User: A phenylalanine, the only one in the target sequence, sits on a strand at this binding site. The target is ClpX, the ATP-binding subunit of the ATP-dependent Clp protease from Pseudomonadota.

Target sequence: MDLEFRDEALDAIAKKAMARKTGARGLRSIVEAALLDTMYDLPSMEDVEKVVIDESVIDGQSKPLLIYGKPEAQQASGE

Starting minibinder, 71 residues: SNPPPIRMLKAIERRFGIKSAQDWVVMFPEAIKHPAEFVRIFRELAEEFKNYPDEAQLLKDMAGAYAALLQ

The predicted pose of the binder on its target:
């Protein structure tokens, strides 16, 4: 299972880090907070292949987008 | 187009081989293992972004934080 930041999320992360004037601690804190909440719930989401984090997730307004790992292409070859 | 804040983070991603959000989380404890390398890379990036004072300052602050770990 992969976690992905969209470009808008990276932009929000960078801007928050620069606005806080805490340097490396600010960047680390923002990234870890965004991911820890998401990663805490991930073990209960066995069918999820990818999680996409956008700006609204960084701002606390939305949940991440979940992409499930079952392709719509046929997978029923042989039983 | 990539504004300087996005370009800065993507440059970090390239230098450290970050391919996912999980790799971002791994980067921070990796710096503890190799602080001199992280200091050098962030100083190089700060020079690359010298025309963008806010980005350059963040990169310098990151180098300084890891330099403090070297003591």
């Amino acid at each position: 299972m992969d976690l992905e930041f969209r470009d808008e999320a990276l932009d929000a992360i960078a801007k928050k880090a620069m606005a806080r004037k805490t340097g490396a601690r600010g960047l680390r804190s923002i990234v870890e907070a965004a991911l820890l909440d998401t990663m805490y719930d991930l073990p209960s989401m066995e069918d999820v292949e990818k999680v996409v984090i956008d700006e609204s997730v960084i701002d606390g307004q939305s949940k991440p987008l979940l992409i499930y790992g079952k392709p719509e292409a046929q997978q029923a070859s042989g039983e | 187009s990539n504004p300087p804040p996005i370009r800065m983070l993507k440059a970090i991603e390239r230098r450290f081989g970050i391919k996912s959000a999980q790799d971002w989380v791994v980067m921070f404890p990796e710096a503890i293992k190799h602080p001199a390398e992280f200091v050098r890379i962030f100083r190089e990036l700060a020079e690359e972004f010298k025309n963008y004072p806010d980005e350059a300052q963040l990169l310098k602050d990151m180098a300084g934080a890891y330099a403090a770990l070297l003591q």

How do they meet?

Reply: Binder helix 1 lies against the target helix spanning D7 to M18. Helix 2 meets that phenylalanine, F5, its strand and the target helix bearing L27 and L35, while helix 4 covers target M18, G23 and A24. All structures and outcomes here are computed, with no experiment behind them. Each mutant is built on and compared with the reference, the best design so far.

User: How does the L9K mutant stack up against the reference on binding?

Reply: Far behind it, as predicted. Binder L9, on helix 1, nestles against target L10, I13 and A14. With lysine, no reliable bound arrangement emerges, probably because burying a charge in this nonpolar patch is costly.

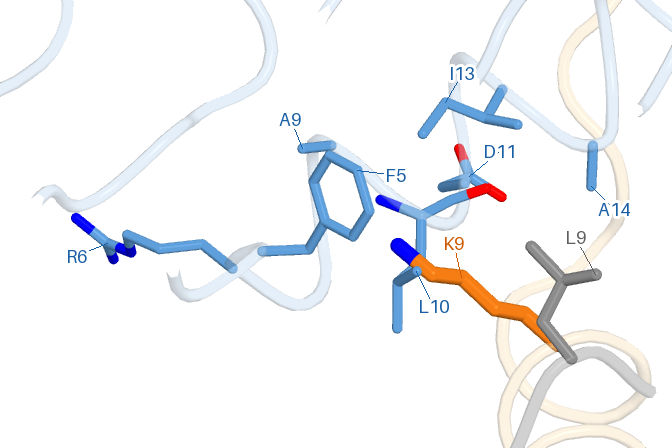
L9K overlaid on the earlier pose, with the old side chain gray, the new one orange and target residues, including L10, I13 and A14, blue. Dashes in these pictures mark polar contacts in a single prediction; some don't hold up in repeat predictions, and the text doesn't count them.

User: Would A21Y help or hurt the interaction?

Reply: It is predicted to hurt badly. Binder A21, on helix 2, makes a backbone-to-backbone hydrogen bond with target L3 and fits against E4, F5 and L35. The mutant cannot be placed with confidence, which suggests that so close an approach leaves no room for a ring.

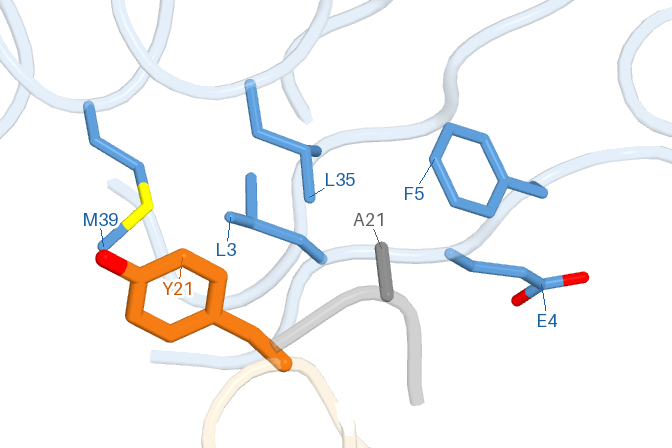
A21Y overlaid on the earlier pose, near target L3, F5 and L35.

User: How is binding affected by A65D?

Reply: Positively, in the prediction. Binder A65, on helix 4, only grazes target A24, whereas aspartate rests against it and hydrogen bonds to its backbone. A24 begins a helix, where free backbone NH groups generally welcome a carboxylate. Other contacts rearrange: binder Y66 also reaches A24, for example, while binder F28 leaves target V31. A65D joins the reference.

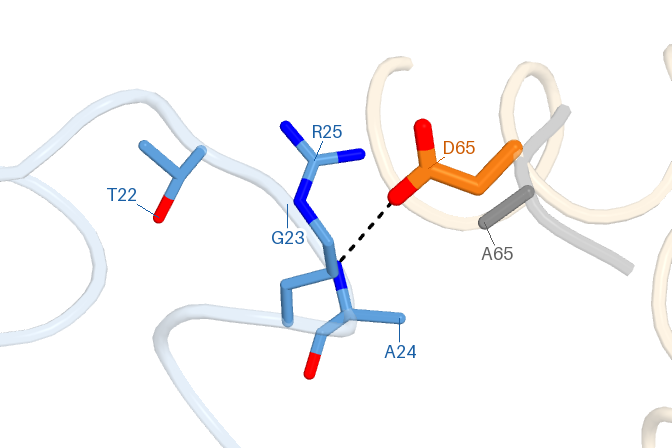
A65D beside target T22, G23, A24 and R25.

User: Is V25L good or bad news for binding?

Reply: Good news: predicted binding rises. Binder V25, on helix 2, touches target E32 and L35. Leucine keeps both and extends to M39, so it probably covers this largely nonpolar surface more fully. V25L is carried forward.

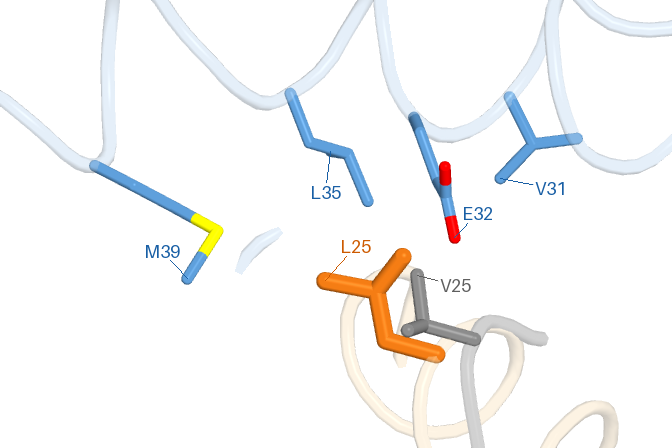
V25L with target V31, E32, L35 and M39.

User: Suppose someone swaps in I6Y/D54K. Is that an upgrade?

Reply: No, a predicted downgrade. Binder I6, on helix 1, lies against target D7 and D11. Tyrosine adds hydrogen bonds to both and touches L10, but binder K10 loses its salt bridge to D7. Position 54, on helix 4, only skims target M18 either way. The blame cannot be assigned to one mutation, and neither is kept.

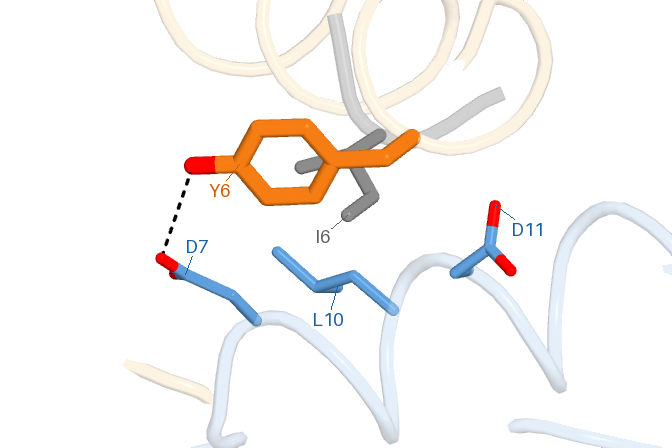
I6Y with target D7, L10 and D11.

User: Would I6V be a gain or a loss?

Reply: Neither one, by prediction. Valine keeps the contacts with target D7 and D11 and also meets L10. Isoleucine's extra carbon seems dispensable, and the reference stays as it is.

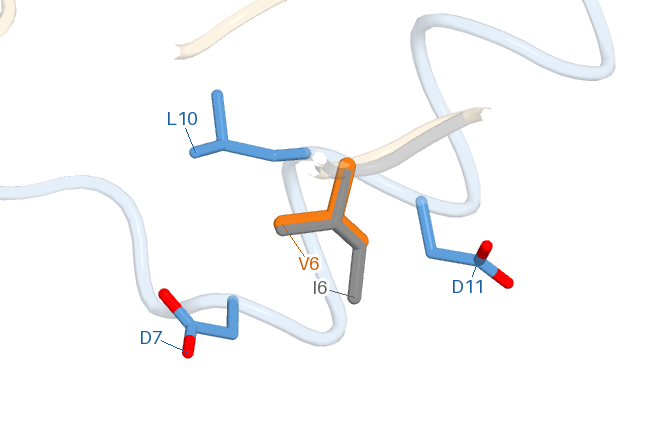
I6V with target D7, L10 and D11.

User: How does I32E compare with the reference?

Reply: Roughly level in predicted binding. Binder I32, on helix 2, has no lasting contact with the target, while glutamate forms a salt bridge with target R28. Water may compete well enough to cancel the benefit. The mutation is not kept.

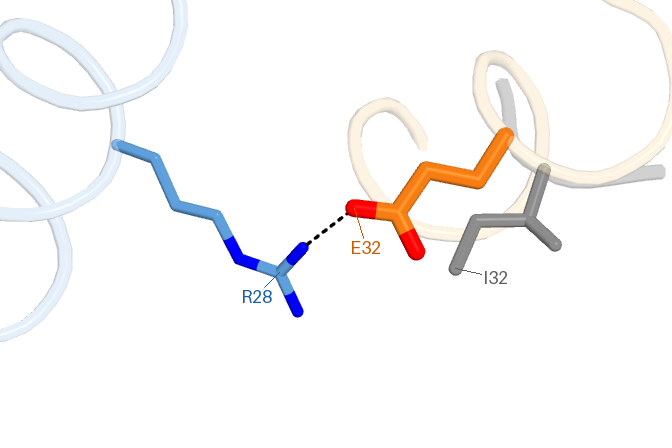
I32E with target R28.

User: Would I6V/S20K help or hurt?

Reply: Hurt, and by a wide predicted margin. Binder S20, in a loop, brushes target D2 and L3, but lysine finds no steady partner. The binder shifts: its residue 6 moves to target I13, its L25 leaves target M39, and its L58 and M62 leave target G23. Since I6V alone is neutral, S20K or the pairing is the likely cause.

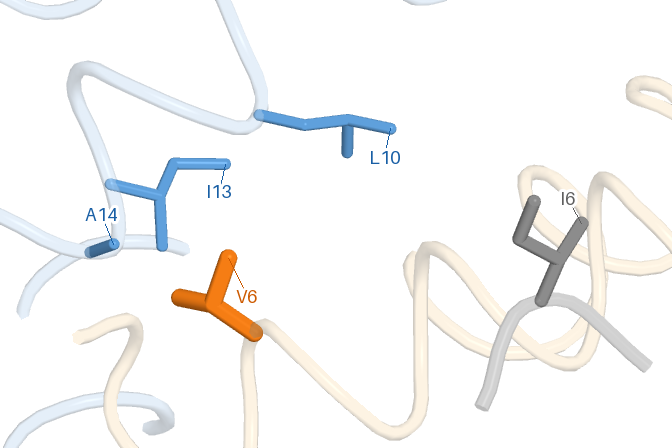
I6V near target L10, I13 and A14, with the old binder overlaid on the new pose.

User: How does I6V/L9M affect binding?

Reply: Positively, as modelled. Binder V6 keeps target D7 and D11. Binder M9 holds leucine's contacts with target L10, I13 and A14 and also reaches L27. With I6V neutral alone, the gain probably comes from methionine, which is long and flexible like lysine but uncharged. Both mutations enter the reference.

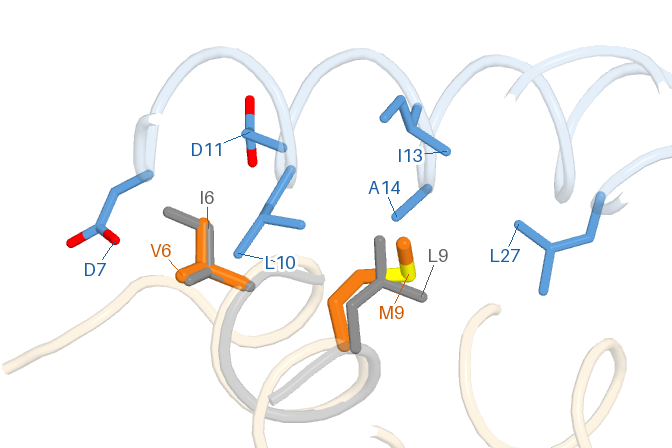
I6V/L9M with target D7, L10, D11, I13, A14 and L27.

User: Is K10S good or bad news?

Reply: Neutral news, according to the prediction. Binder K10, on helix 1, forms a salt bridge with target D7 and leans on L10. Serine gives up the bridge and hardly reaches L10, while binder P5 picks up target D11. The bridge appears optional, though the reference retains lysine.

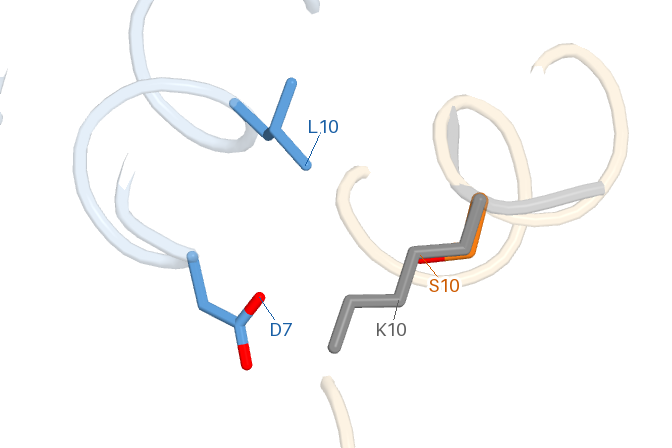
K10S with target D7 and L10.

User: Would swapping in P5Y be an upgrade?

Reply: No, a large predicted downgrade. Binder P5, on helix 1, sits against target K15 and M18, whereas tyrosine meets A14 and K15. Elsewhere, binder M8, E55 and L58 lose target A14, M18 and G23, respectively. The bulky ring may keep helices 1 and 4 from seating closely.

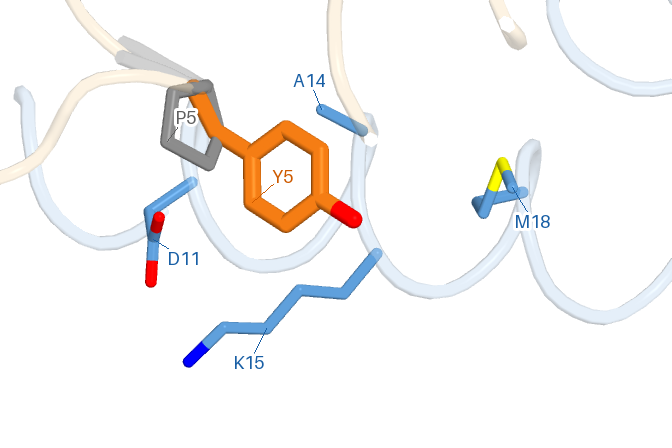
P5Y with target D11, A14, K15 and M18.

User: Is E55Y a gain or a loss?

Reply: A predicted loss. On helix 4, both glutamate and tyrosine touch target M18, but in the mutant binder P5 loses M18 and meets D11, and binder M8 loses target A14. The change beside M18 seems to unsettle helix 1.

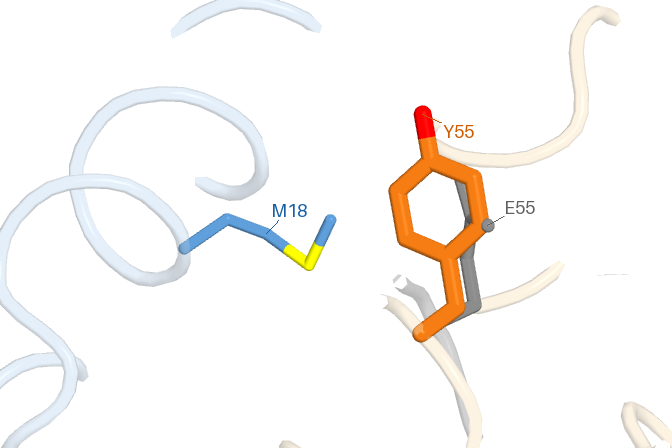
E55Y with target M18.

User: Where does K10Y stand against the reference?

Reply: About level, as computed. Tyrosine trades the salt bridge with target D7 for a hydrogen bond and lies against D7 and L10, while binder S20 gains a hydrogen bond to target D2. Together with K10S, this suggests a tolerant position. Lysine stays.

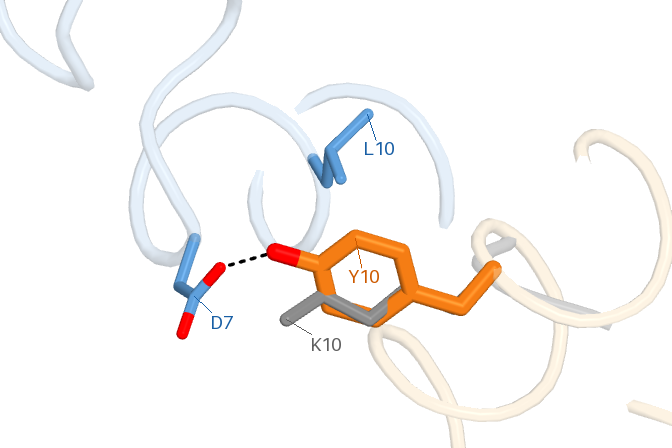
K10Y with target D7 and L10.

User: Does P5R/W24F help or hurt?

Reply: It is expected to hurt. Binder R5 keeps target K15 and M18, adds A14 and forms a salt bridge with D11, but brings its positive charge close to K15. On helix 2, F24 touches target F5 and V31, as tryptophan does. Binder M8 moves from target A14 to M18, and binder M9 loses target I13. Arginine's bulk or charge could be responsible, but so could the smaller ring at 24.

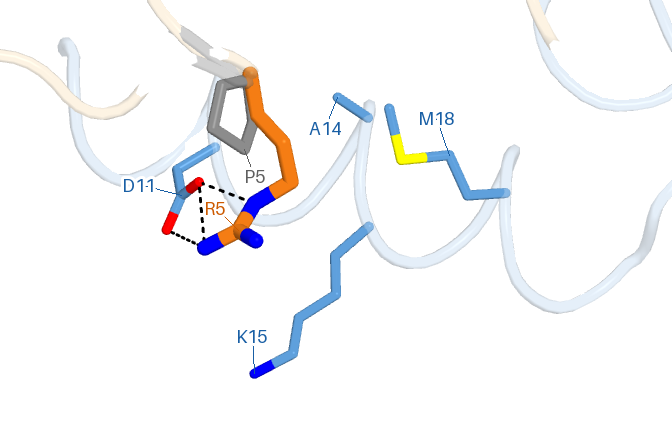
P5R with target D11, A14, K15 and M18.

User: How is binding affected by D61Y?

Reply: It isn't, really, in the prediction. Binder D61, on helix 4, just skims target G23, and tyrosine instead rests on target K21. That loop contact seems to add little, so aspartate stays.

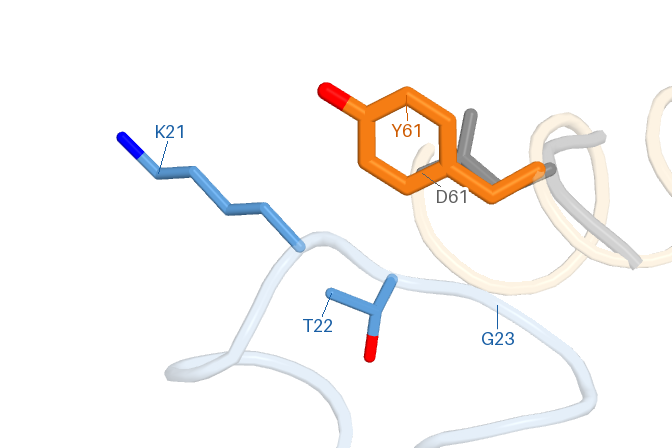
D61Y with target K21, T22 and G23.

User: Is D54E good or bad news?

Reply: Neither: predicted binding is about the same. Glutamate preserves the charge and, despite its length, still only grazes target M18. The reference is unchanged.

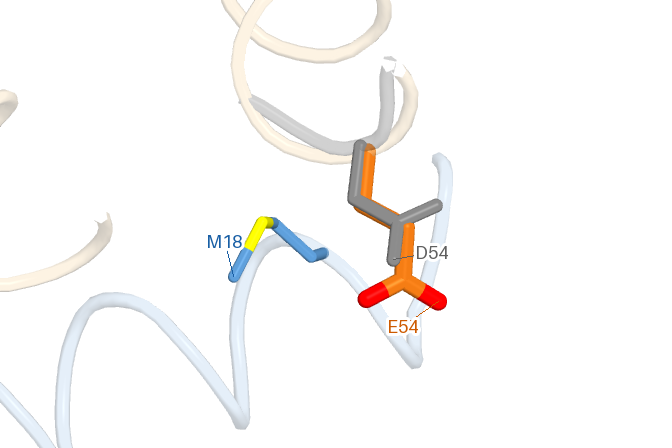
D54E with target M18.

User: Suppose N2K/E55M goes in. Is that an upgrade?

Reply: No, a downgrade in modelled binding. Binder N2, in a loop, scarcely reaches target D7, while lysine forms a salt bridge with it. M55 touches target M18, as glutamate does. However, binder P5 exchanges target K15 and M18 for D11, and binder M8 loses target A14. This resembles E55Y, though neither mutation is tested alone.

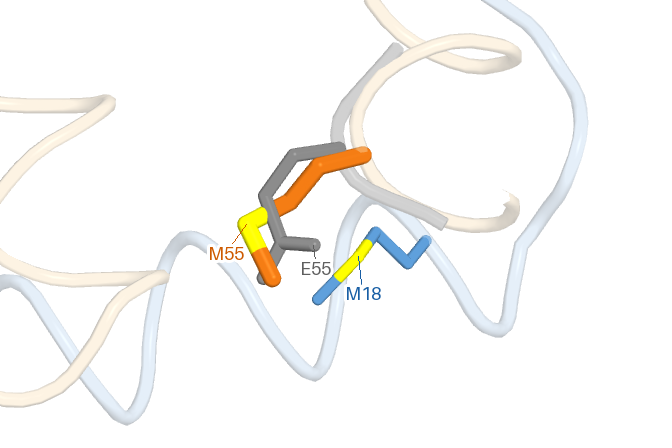
E55M with target M18.

User: Which design comes out best overall?

Reply: The one carrying I6V/L9M/V25L/A65D. It is predicted to bind far better than the start, and its interface is modelled with confidence.

Final sequence: SNPPPVRMMKAIERRFGIKSAQDWLVMFPEAIKHPAEFVRIFRELAEEFKNYPDEAQLLKDMAGDYAALLQ

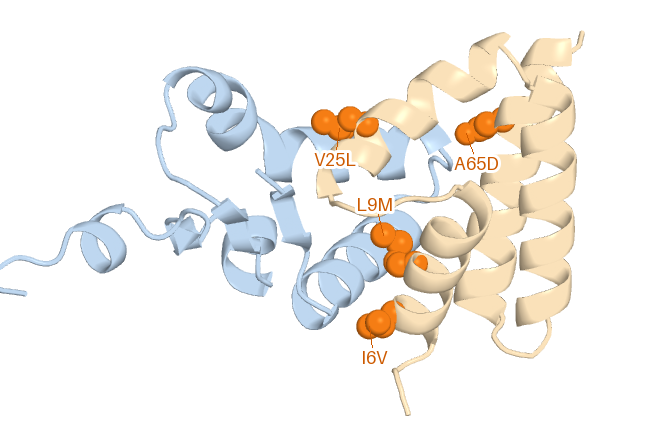
The final complex, with the target pale blue, the binder pale orange and the side chains of I6V/L9M/V25L/A65D as orange spheres.

User: What does this target want from a binder?

Reply: The predictions favor nonpolar side chains with enough reach to cover its hydrophobic surface: binder M9 against target L10, I13, A14 and L27, and binder L25 against target L35 and M39. Around them, binder W24 covers target F5 and V31, while binder F28, L58 and M62 extend the packing, though none of those four is varied alone. The clearest polar preference is aspartate at binder 65, hydrogen bonded to the backbone of target A24.

Where the chains approach closely, the predictions favor compact binder residues: alanine at 21, pairing with the backbone of target L3, and proline at 5, beside target K15 and M18. They also support keeping binder E55 and, less directly, S20.

They argue against lysine at binder 9 and tyrosine at 5, 21 or 55, and several weaker mutants share the loss of binder M8's contact with target A14. Salt bridges from binder 10 or 32 come or go with little predicted effect, so nonpolar fit and backbone hydrogen bonds appear to matter more here than extra charge pairs.